Student: The target is NrdH-redoxin from Micromonospora.

Target sequence: MITKLFTFGYGQTCPFTGRKLDDHYATITAATEAECTALMVNLFGAGWAFPYDTPEAAGVDRFGLTEHLRLTVGPAADASREAP

Starting binder: MSLLEEIIESIDKLISLLKKQIKNKNLSKKQKNYRKSIIKHLESLKKKAKKGEISKKDLHKHLERILTAAEKHFPILKEFTEVLKKLIKALEN

Folding the sequences together gives this model.
């Protein structure tokens, strides 16, 4: 399982809630980086900023970022893809 | 001479560098979208700065967030990070 953080940029709004996402990020856990990115693209399109591997790399504490969303893509599709 | 004029000029340069890279490089759709996303954020920051609607501290923070992303994802675009670093330093007084 791979965990990625995806930051939102200045002036972005959540398409589902209308919330401003300026200093927010999403945390996605899935089998691969590509699956993490695909989920973000499906949820937010191209309207997010950048992926990171760790909270430190994303600057969560440095910039005071708030977690908007935390999802794990777990056993949903194919159990063989979930095995370590 | 003025800090605002320096901010606007530097942001315009940053946008120009990203637009040139999108135009002059075989980038994937994903890579183009990263650069377009930064351009959109820079345009928003510029607009707010012109209106005096963003604090110097908040402008500095969002530019540093952009620098962090650029250093990780734009390894060939050194001129962009150099211009951005100069702008960030100018905001520190």
């Amino acid at each position: 399982m791979i965990t990625k953080l995806f930051t939102f940029g200045y002036g972005q709004t959540c398409p589902f809630t209308g919330r401003k996402l300026d200093d927010h990020y999403a945390t996605i856990t899935a089998a691969t980086e590509a699956e993490c990115t695909a989920l973000m693209v499906n949820l937010f399109g191209a309207g997010w900023a950048f992926p990171y591997d760790t909270p430190e790399a994303a600057g969560v504490d440095r910039f005071g970022l708030t977690e908007h969303l935390r999802l794990t893509v777990g056993p949903a599709a194919d159990a063989s893809r979930e095995a370590p | 001479m003025s800090l605002l004029e320096e901010i606007i000029e530097s942001i315009d340069k940053l946008i120009s560098l990203l637009k040139k890279q999108i135009k002059n490089k075989n980038l994937s759709k994903k890579q183009k979208n990263y650069r377009k996303s930064i351009i959109k954020h820079l345009e928003s920051l510029k607009k707010k700065a012109k209106k005096g609607e963003i604090s110097k501290k908040d402008l500095h923070k969002h530019l540093e967030r952009i620098l962090t992303a650029a250093e990780k994802h734009f390894p060939i675009l050194k001129e962009f990070t150099e211009v951005l670093k100069k702008l960030i330093k100018a905001l520190e007084n």

Tutor: All the structures and binding outcomes we discuss are computed predictions, and none has been measured.

Student: What happens when the binder takes L45F, K61R and R65L together?

Tutor: Leu45 rests against target Tyr10. Lys61 and Arg65 both form salt bridges with target Asp23 and touch Phe63, and Arg65 also reaches target Leu65 and hydrogen-bonds to the backbone of Phe8 and Asp22. Predicted binding is greatly reduced, and the variant cannot be placed reliably on the target. Crowding or lost polar bonds could be responsible, but no single replacement can be blamed. The starting design remains the baseline.

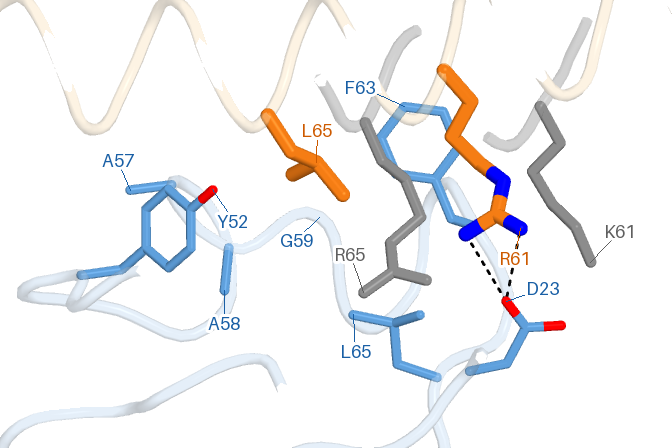
R65L and K61R near target Asp23, Phe63 and Leu65, with old side chains in gray, new ones in orange and target residues in blue. Only one of the repeated predictions is pictured each time, with dashes for its possible hydrogen bonds; the text goes by what most predictions agree on, which may be fewer bonds.

Student: And A69S alone?

Tutor: Ala69, in the binder's third helix, touches target Phe50. Serine is predicted to diminish binding and is not kept. The modelled arrangement is uncertain, though a hydroxyl may fit poorly against that aromatic ring.

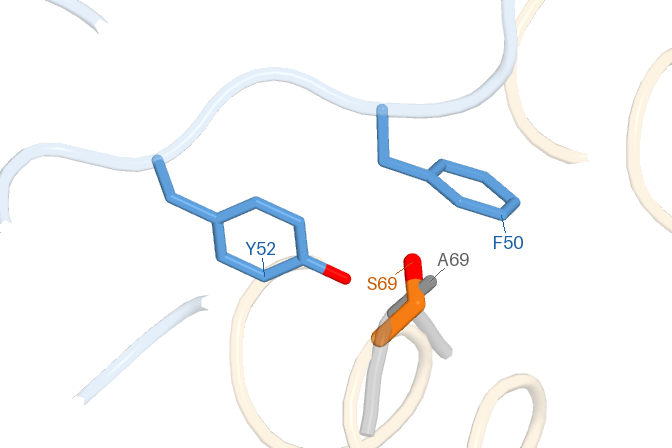
A69S beside target Phe50 and Tyr52.

Student: What about H41Q, in the second helix?

Tutor: His41 contacts target Gly9 and Gln12 and hydrogen-bonds to the backbone of Tyr10. Predicted binding improves greatly, making this variant the baseline. Gln41 preserves the hydrogen bond and the Gly9 contact, but lies against Tyr10 instead of Gln12. A flexible amide probably fits this target loop more comfortably than a rigid ring.

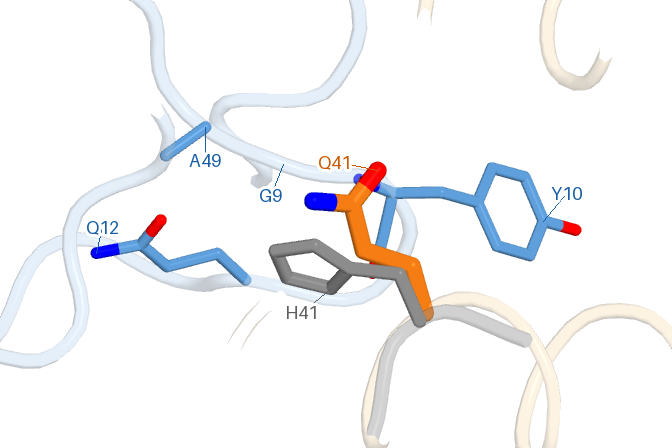
H41Q with target Gly9, Tyr10 and Gln12.

Student: How does A69F fare?

Tutor: It swaps the methyl group touching target Phe50 for a large ring. Predicted binding is reduced, so alanine stays. Phe69 reaches target Phe50, Pro51 and Tyr52, but binder Tyr34 loses Phe50, Arg65 loses target Leu65, and binder Lys72 loses Tyr52. The ring seems to make its contacts at its neighbours' expense.

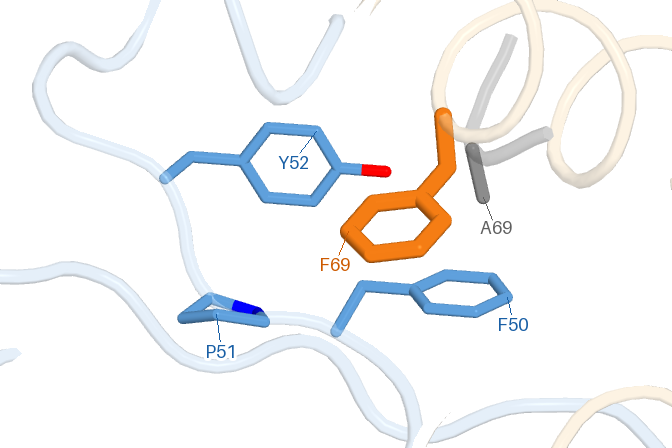
A69F with target Phe50, Pro51 and Tyr52.

Student: What does K61D do?

Tutor: Lys61 pairs with target Asp23, and both touches Phe63 and hydrogen-bonds to its backbone. The replacement is predicted to diminish binding sharply and is dropped. Asp61 only grazes Phe63, and binder Arg65 loses contact with target Leu65. Aspartate is probably too short, and it offers a negative charge where Asp23 had a positive partner.

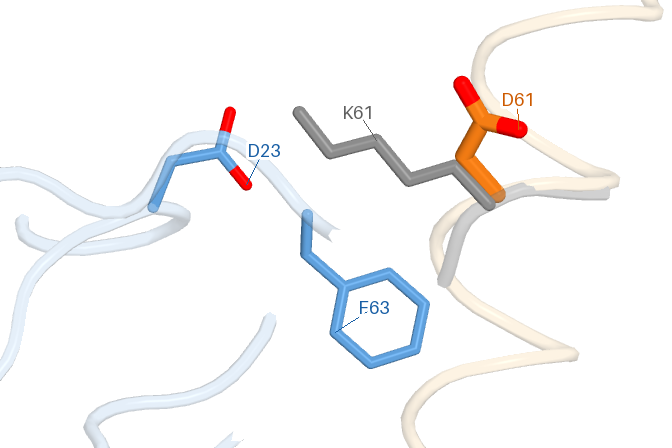
K61D with target Asp23 and Phe63.

Student: And N33H?

Tutor: Asn33, in the second helix, has no consistent contact with the target. Predicted binding is improved, and histidine joins the baseline. His33 lies against target Ala46 and Trp48 and hydrogen-bonds to the backbone of Trp48 and Ala49, while binder His73 gains contact with Tyr52. A ring with polar nitrogens can supply both packing and hydrogen bonds, which likely extends the interface.

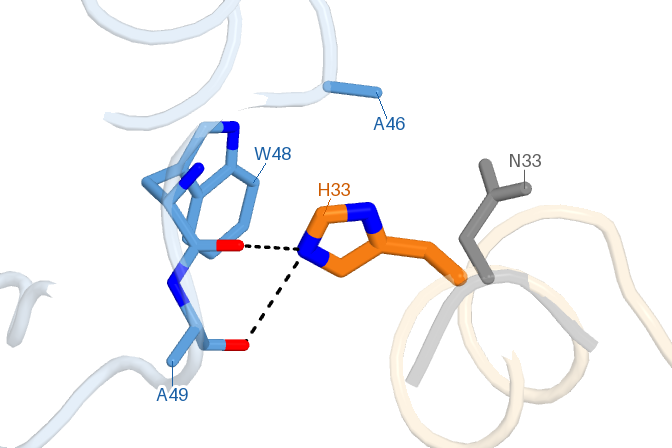
N33H with target Ala46, Trp48 and Ala49.

Student: What if that position then takes H33V?

Tutor: Valine replaces the ring that meets target Ala46, Trp48 and Ala49. This is predicted to diminish binding, so His33 is retained. Val33 makes no lasting target contact, and binder His73 loses Tyr52 again. As neither asparagine nor valine engages this patch, histidine's combination of reach and hydrogen bonding appears to matter.

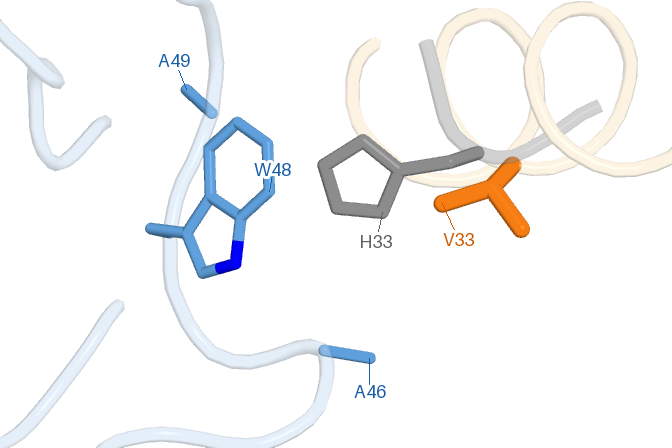
H33V with target Ala46, Trp48 and Ala49.

Student: How about T68V?

Tutor: Thr68 hydrogen-bonds to target Arg62. Predicted binding is essentially unchanged, and the baseline keeps threonine. Valine has a similar shape without the hydroxyl and merely brushes Arg62, suggesting that this bond contributes little.

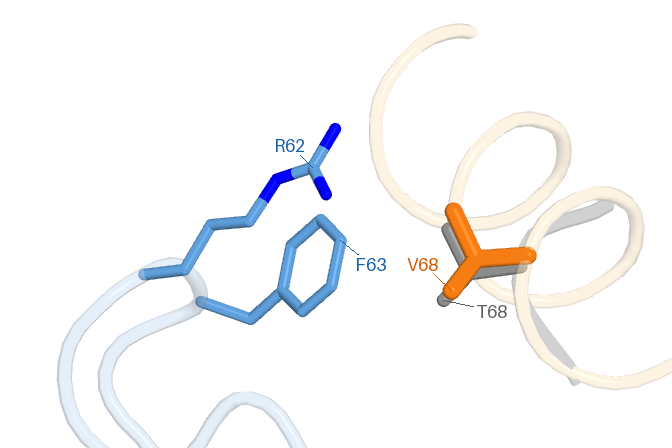
T68V near target Arg62 and Phe63.

Student: What comes of combining L45W, E64V and R65N?

Tutor: Leu45 touches target Tyr10, and Glu64 pairs with target Arg62 and touches Phe63. Arg65 bonds to target Asp23 and the Phe8 backbone while contacting Phe63 and Leu65. Predicted binding is greatly reduced, with no dependable bound arrangement, and the variant is discarded. Adding bulk near Tyr10 while removing two salt bridges may be too disruptive, though the effects cannot be separated.

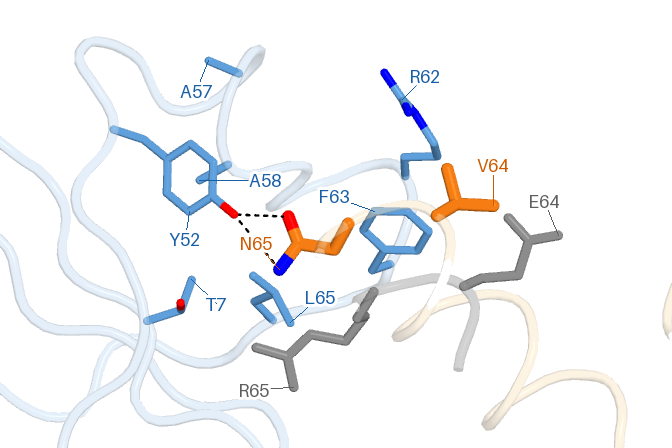
R65N and E64V near target Arg62, Phe63 and Leu65.

Student: And R65E with A69V?

Tutor: Arg65 has those same partners, including target Asp23, and Ala69 sits against target Phe50. Together the replacements are predicted to diminish binding severely, so neither is kept. The model finds no convincing placement. Glutamate could repel Asp23, and branched valine could crowd Phe50, but either explanation is an inference.

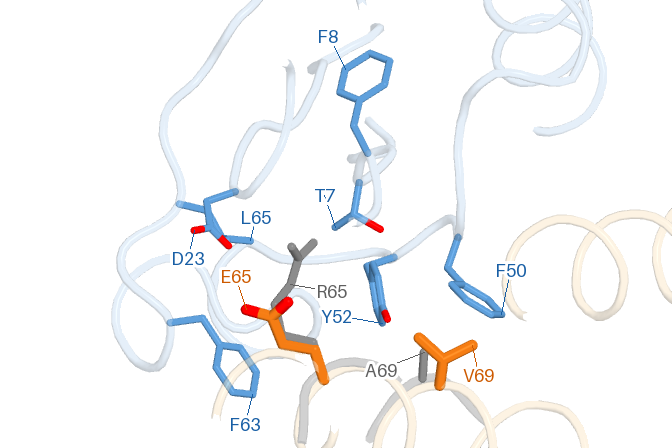
R65E and A69V, laid onto the earlier design's pose, near target Asp23, Phe50 and Phe63.

Student: What about A69G with F74M?

Tutor: Ala69 touches target Phe50, while Phe74, in the loop after the third helix, has no regular target contact in this baseline. Predicted binding is improved, and both are carried forward. The Gly69 backbone hydrogen-bonds to target Tyr52, Met74 lightly touches Phe50, and binder Ser37 gains a bond to the Trp48 backbone. Binder His73 loses Tyr52, and Lys48 no longer sits near the like-charged target Lys20. Glycine may permit a closer approach, which fits the reduced predicted binding with serine and phenylalanine at 69, but methionine's share is unknown.

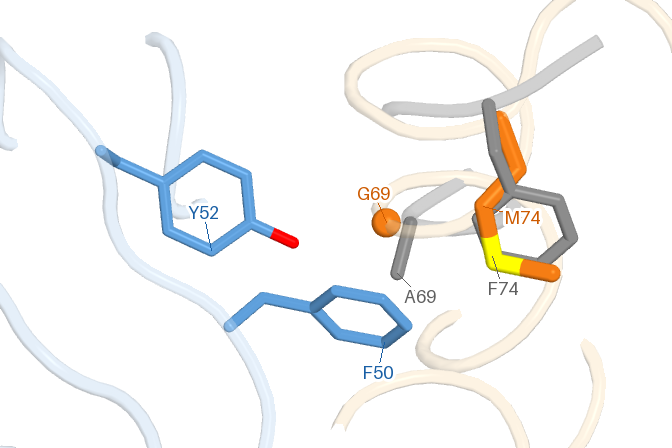
A69G and F74M with target Phe50 and Tyr52.

Student: Does Y34F change anything?

Tutor: Tyr34 lies against target Phe50 and Pro51. Predicted binding stays about the same, and tyrosine remains. Phe34 holds both contacts, so the ring probably matters more than the hydroxyl. Binder Lys48 also comes near target Lys20 again, with no evident net cost.

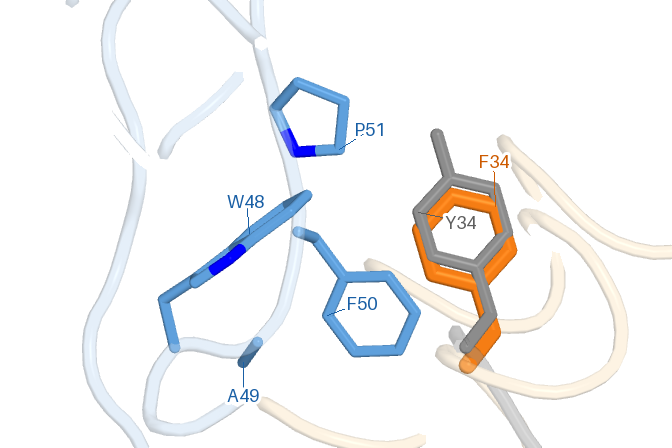
Y34F with target Phe50 and Pro51.

Student: And K30H?

Tutor: Binder Lys30 only skims target Glu33. The replacement leaves predicted binding effectively unchanged and is not adopted. His30 skims target Thr37 instead, apparently trading one marginal contact for another.

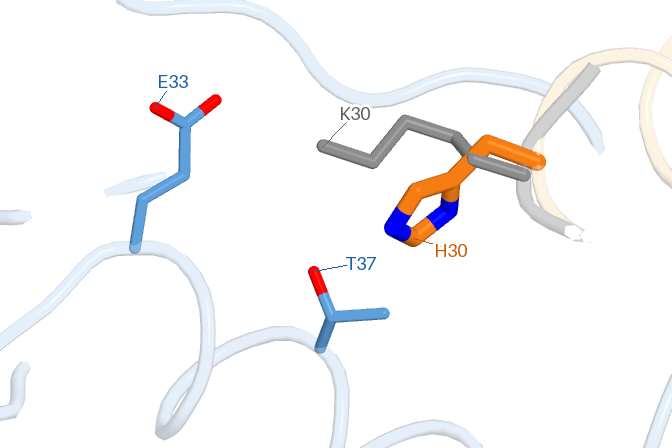
K30H near target Glu33 and Thr37.

Student: What does L42F do?

Tutor: Leu42, in the second helix, does not consistently touch the target. Predicted binding is again about the same, so leucine stays. Phe42 finds no target partner either, which likely explains why the extra hydrophobic surface adds nothing.

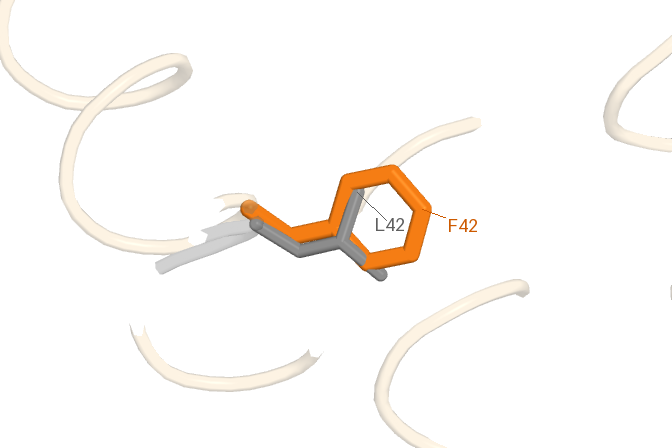
L42F, with no target residue close enough to be drawn.

Student: How do K30R, E64R and H73Y fare together?

Tutor: Lys30 grazes target Glu33, and Glu64 pairs with target Arg62 and touches Phe63. His73 contacts target Phe50 and Pro51 and hydrogen-bonds to the Pro51 backbone. Predicted binding is greatly reduced, and the baseline stands. With no trustworthy complex, the cause is unresolved: Arg64 might repel target Arg62, or Tyr73 might be too bulky.

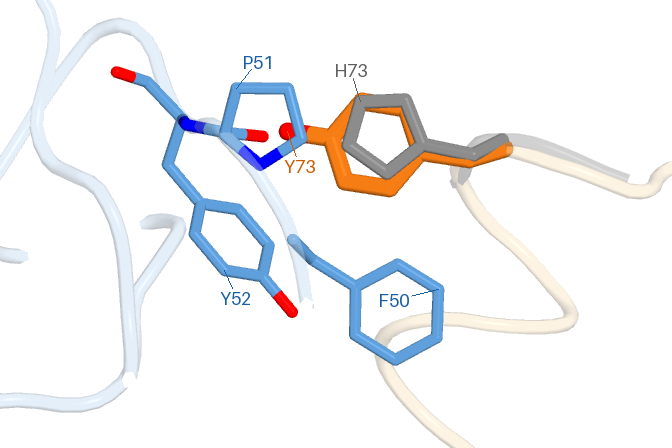
H73Y, laid onto the earlier design's pose, near target Phe50, Pro51 and Tyr52.

Student: And H73V by itself?

Tutor: This removes the ring that touches target Phe50 and Pro51 and bonds to the Pro51 backbone. Predicted binding is about unchanged, and histidine is retained. Val73 still contacts both residues, while binder Tyr34 gains target Trp48. The hydrogen bond seems dispensable when the packing is preserved, although the added contact may compensate.

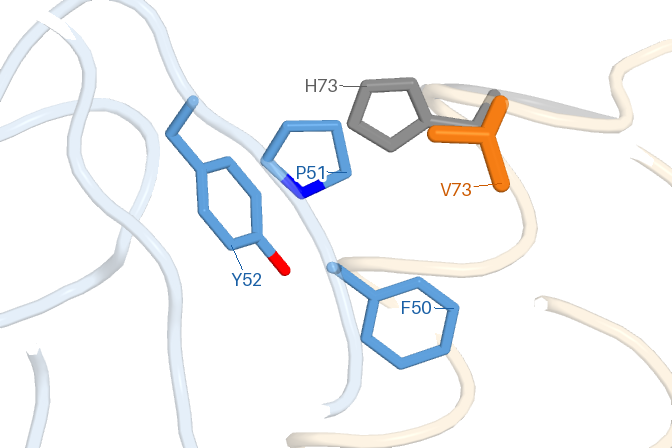
H73V with target Phe50, Pro51 and Tyr52.

Student: What happens with K30L, K46A and R65M?

Tutor: Lys30 grazes target Glu33, and Lys46 has no persistent target contact. Arg65 now pairs with target Asp23, bonds to the Asp22 backbone and touches Phe63. The combination is predicted to boost binding and becomes the baseline. Met65 nestles against target Phe63 and Leu65, and binder His62 gains a hydrogen bond to Asp23. Leu30 brushes target Trp48, and Ala46 stays out of contact.

So the Arg65 salt bridge is not essential. Long, flexible methionine may suit the hydrophobic patch while His62 helps satisfy Asp23. However, this variant and those with leucine, asparagine or glutamate at 65 all carry other replacements, so methionine cannot take the credit alone.

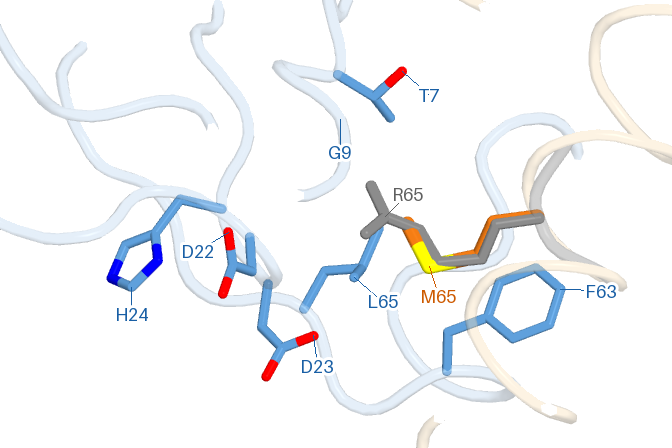
R65M with target Asp22, Asp23, Phe63 and Leu65.

Student: And I54V with K61R?

Tutor: Ile54, in a binder loop, touches target Tyr10. Lys61 pairs with target Asp23, contacts Phe63 and bonds to its backbone. Predicted binding shows no clear change, and neither replacement is kept. Val54 has only a faint contact with Tyr10, while Arg61 preserves all of lysine's interactions. Either long, positive side chain seems acceptable, suggesting that K61R was not the main problem when combined with L45F and R65L.

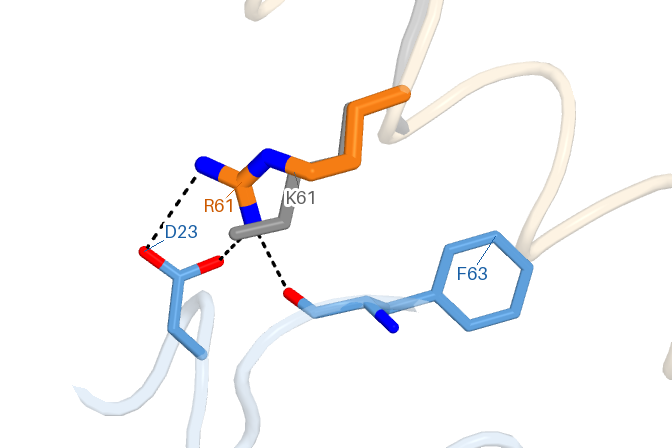
K61R with target Asp23 and Phe63.

Student: Which design comes out best overall?

Tutor: The one carrying K30L, N33H, H41Q, K46A, R65M, A69G and F74M. Its predicted binding is greatly improved over the start, and its interface is modelled with confidence.

Final binder: MSLLEEIIESIDKLISLLKKQIKNKNLSKLQKHYRKSIIKQLESLAKKAKKGEISKKDLHKHLEMILTGAEKHMPILKEFTEVLKKLIKALEN

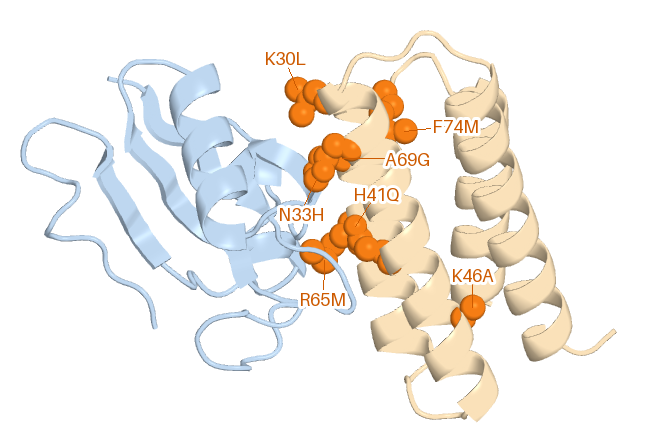
The whole final complex, with the target in pale blue, the binder in pale orange and side chains that differ from the start as orange spheres.

Student: What does this target want from a binder?

Tutor: The predictions favor a snug fit to three regions. At the target's Tyr10 loop, they favor glutamine at binder position 41, bonding to the backbone, with Ser44, Leu45, Lys48, Ile54 and His62 also surrounding the tyrosine.

Along target Trp48 to Tyr52, they favor histidine at 33 for packing and backbone hydrogen bonds, supported by Ser37. Target Phe50 is covered by an aromatic ring at 34, Ile38, histidine or valine at 73, and Met74. Position 69 does best very small, with glycine favored in the company of Met74.

Around target Asp23, Arg62 and Phe63, they favor a long, positive side chain at 61, with His62 bonding to Asp23, Glu64 pairing with Arg62, and methionine or arginine at 65 against Phe63.

They argue against aspartate at 61, valine at 33, and serine or bulk at 69. Large rings at 45, short or acidic residues at 65, and loss of Glu64 are also suspect, though seen only in combinations. The single replacements at 30, 42 and 68 bring no predicted gain.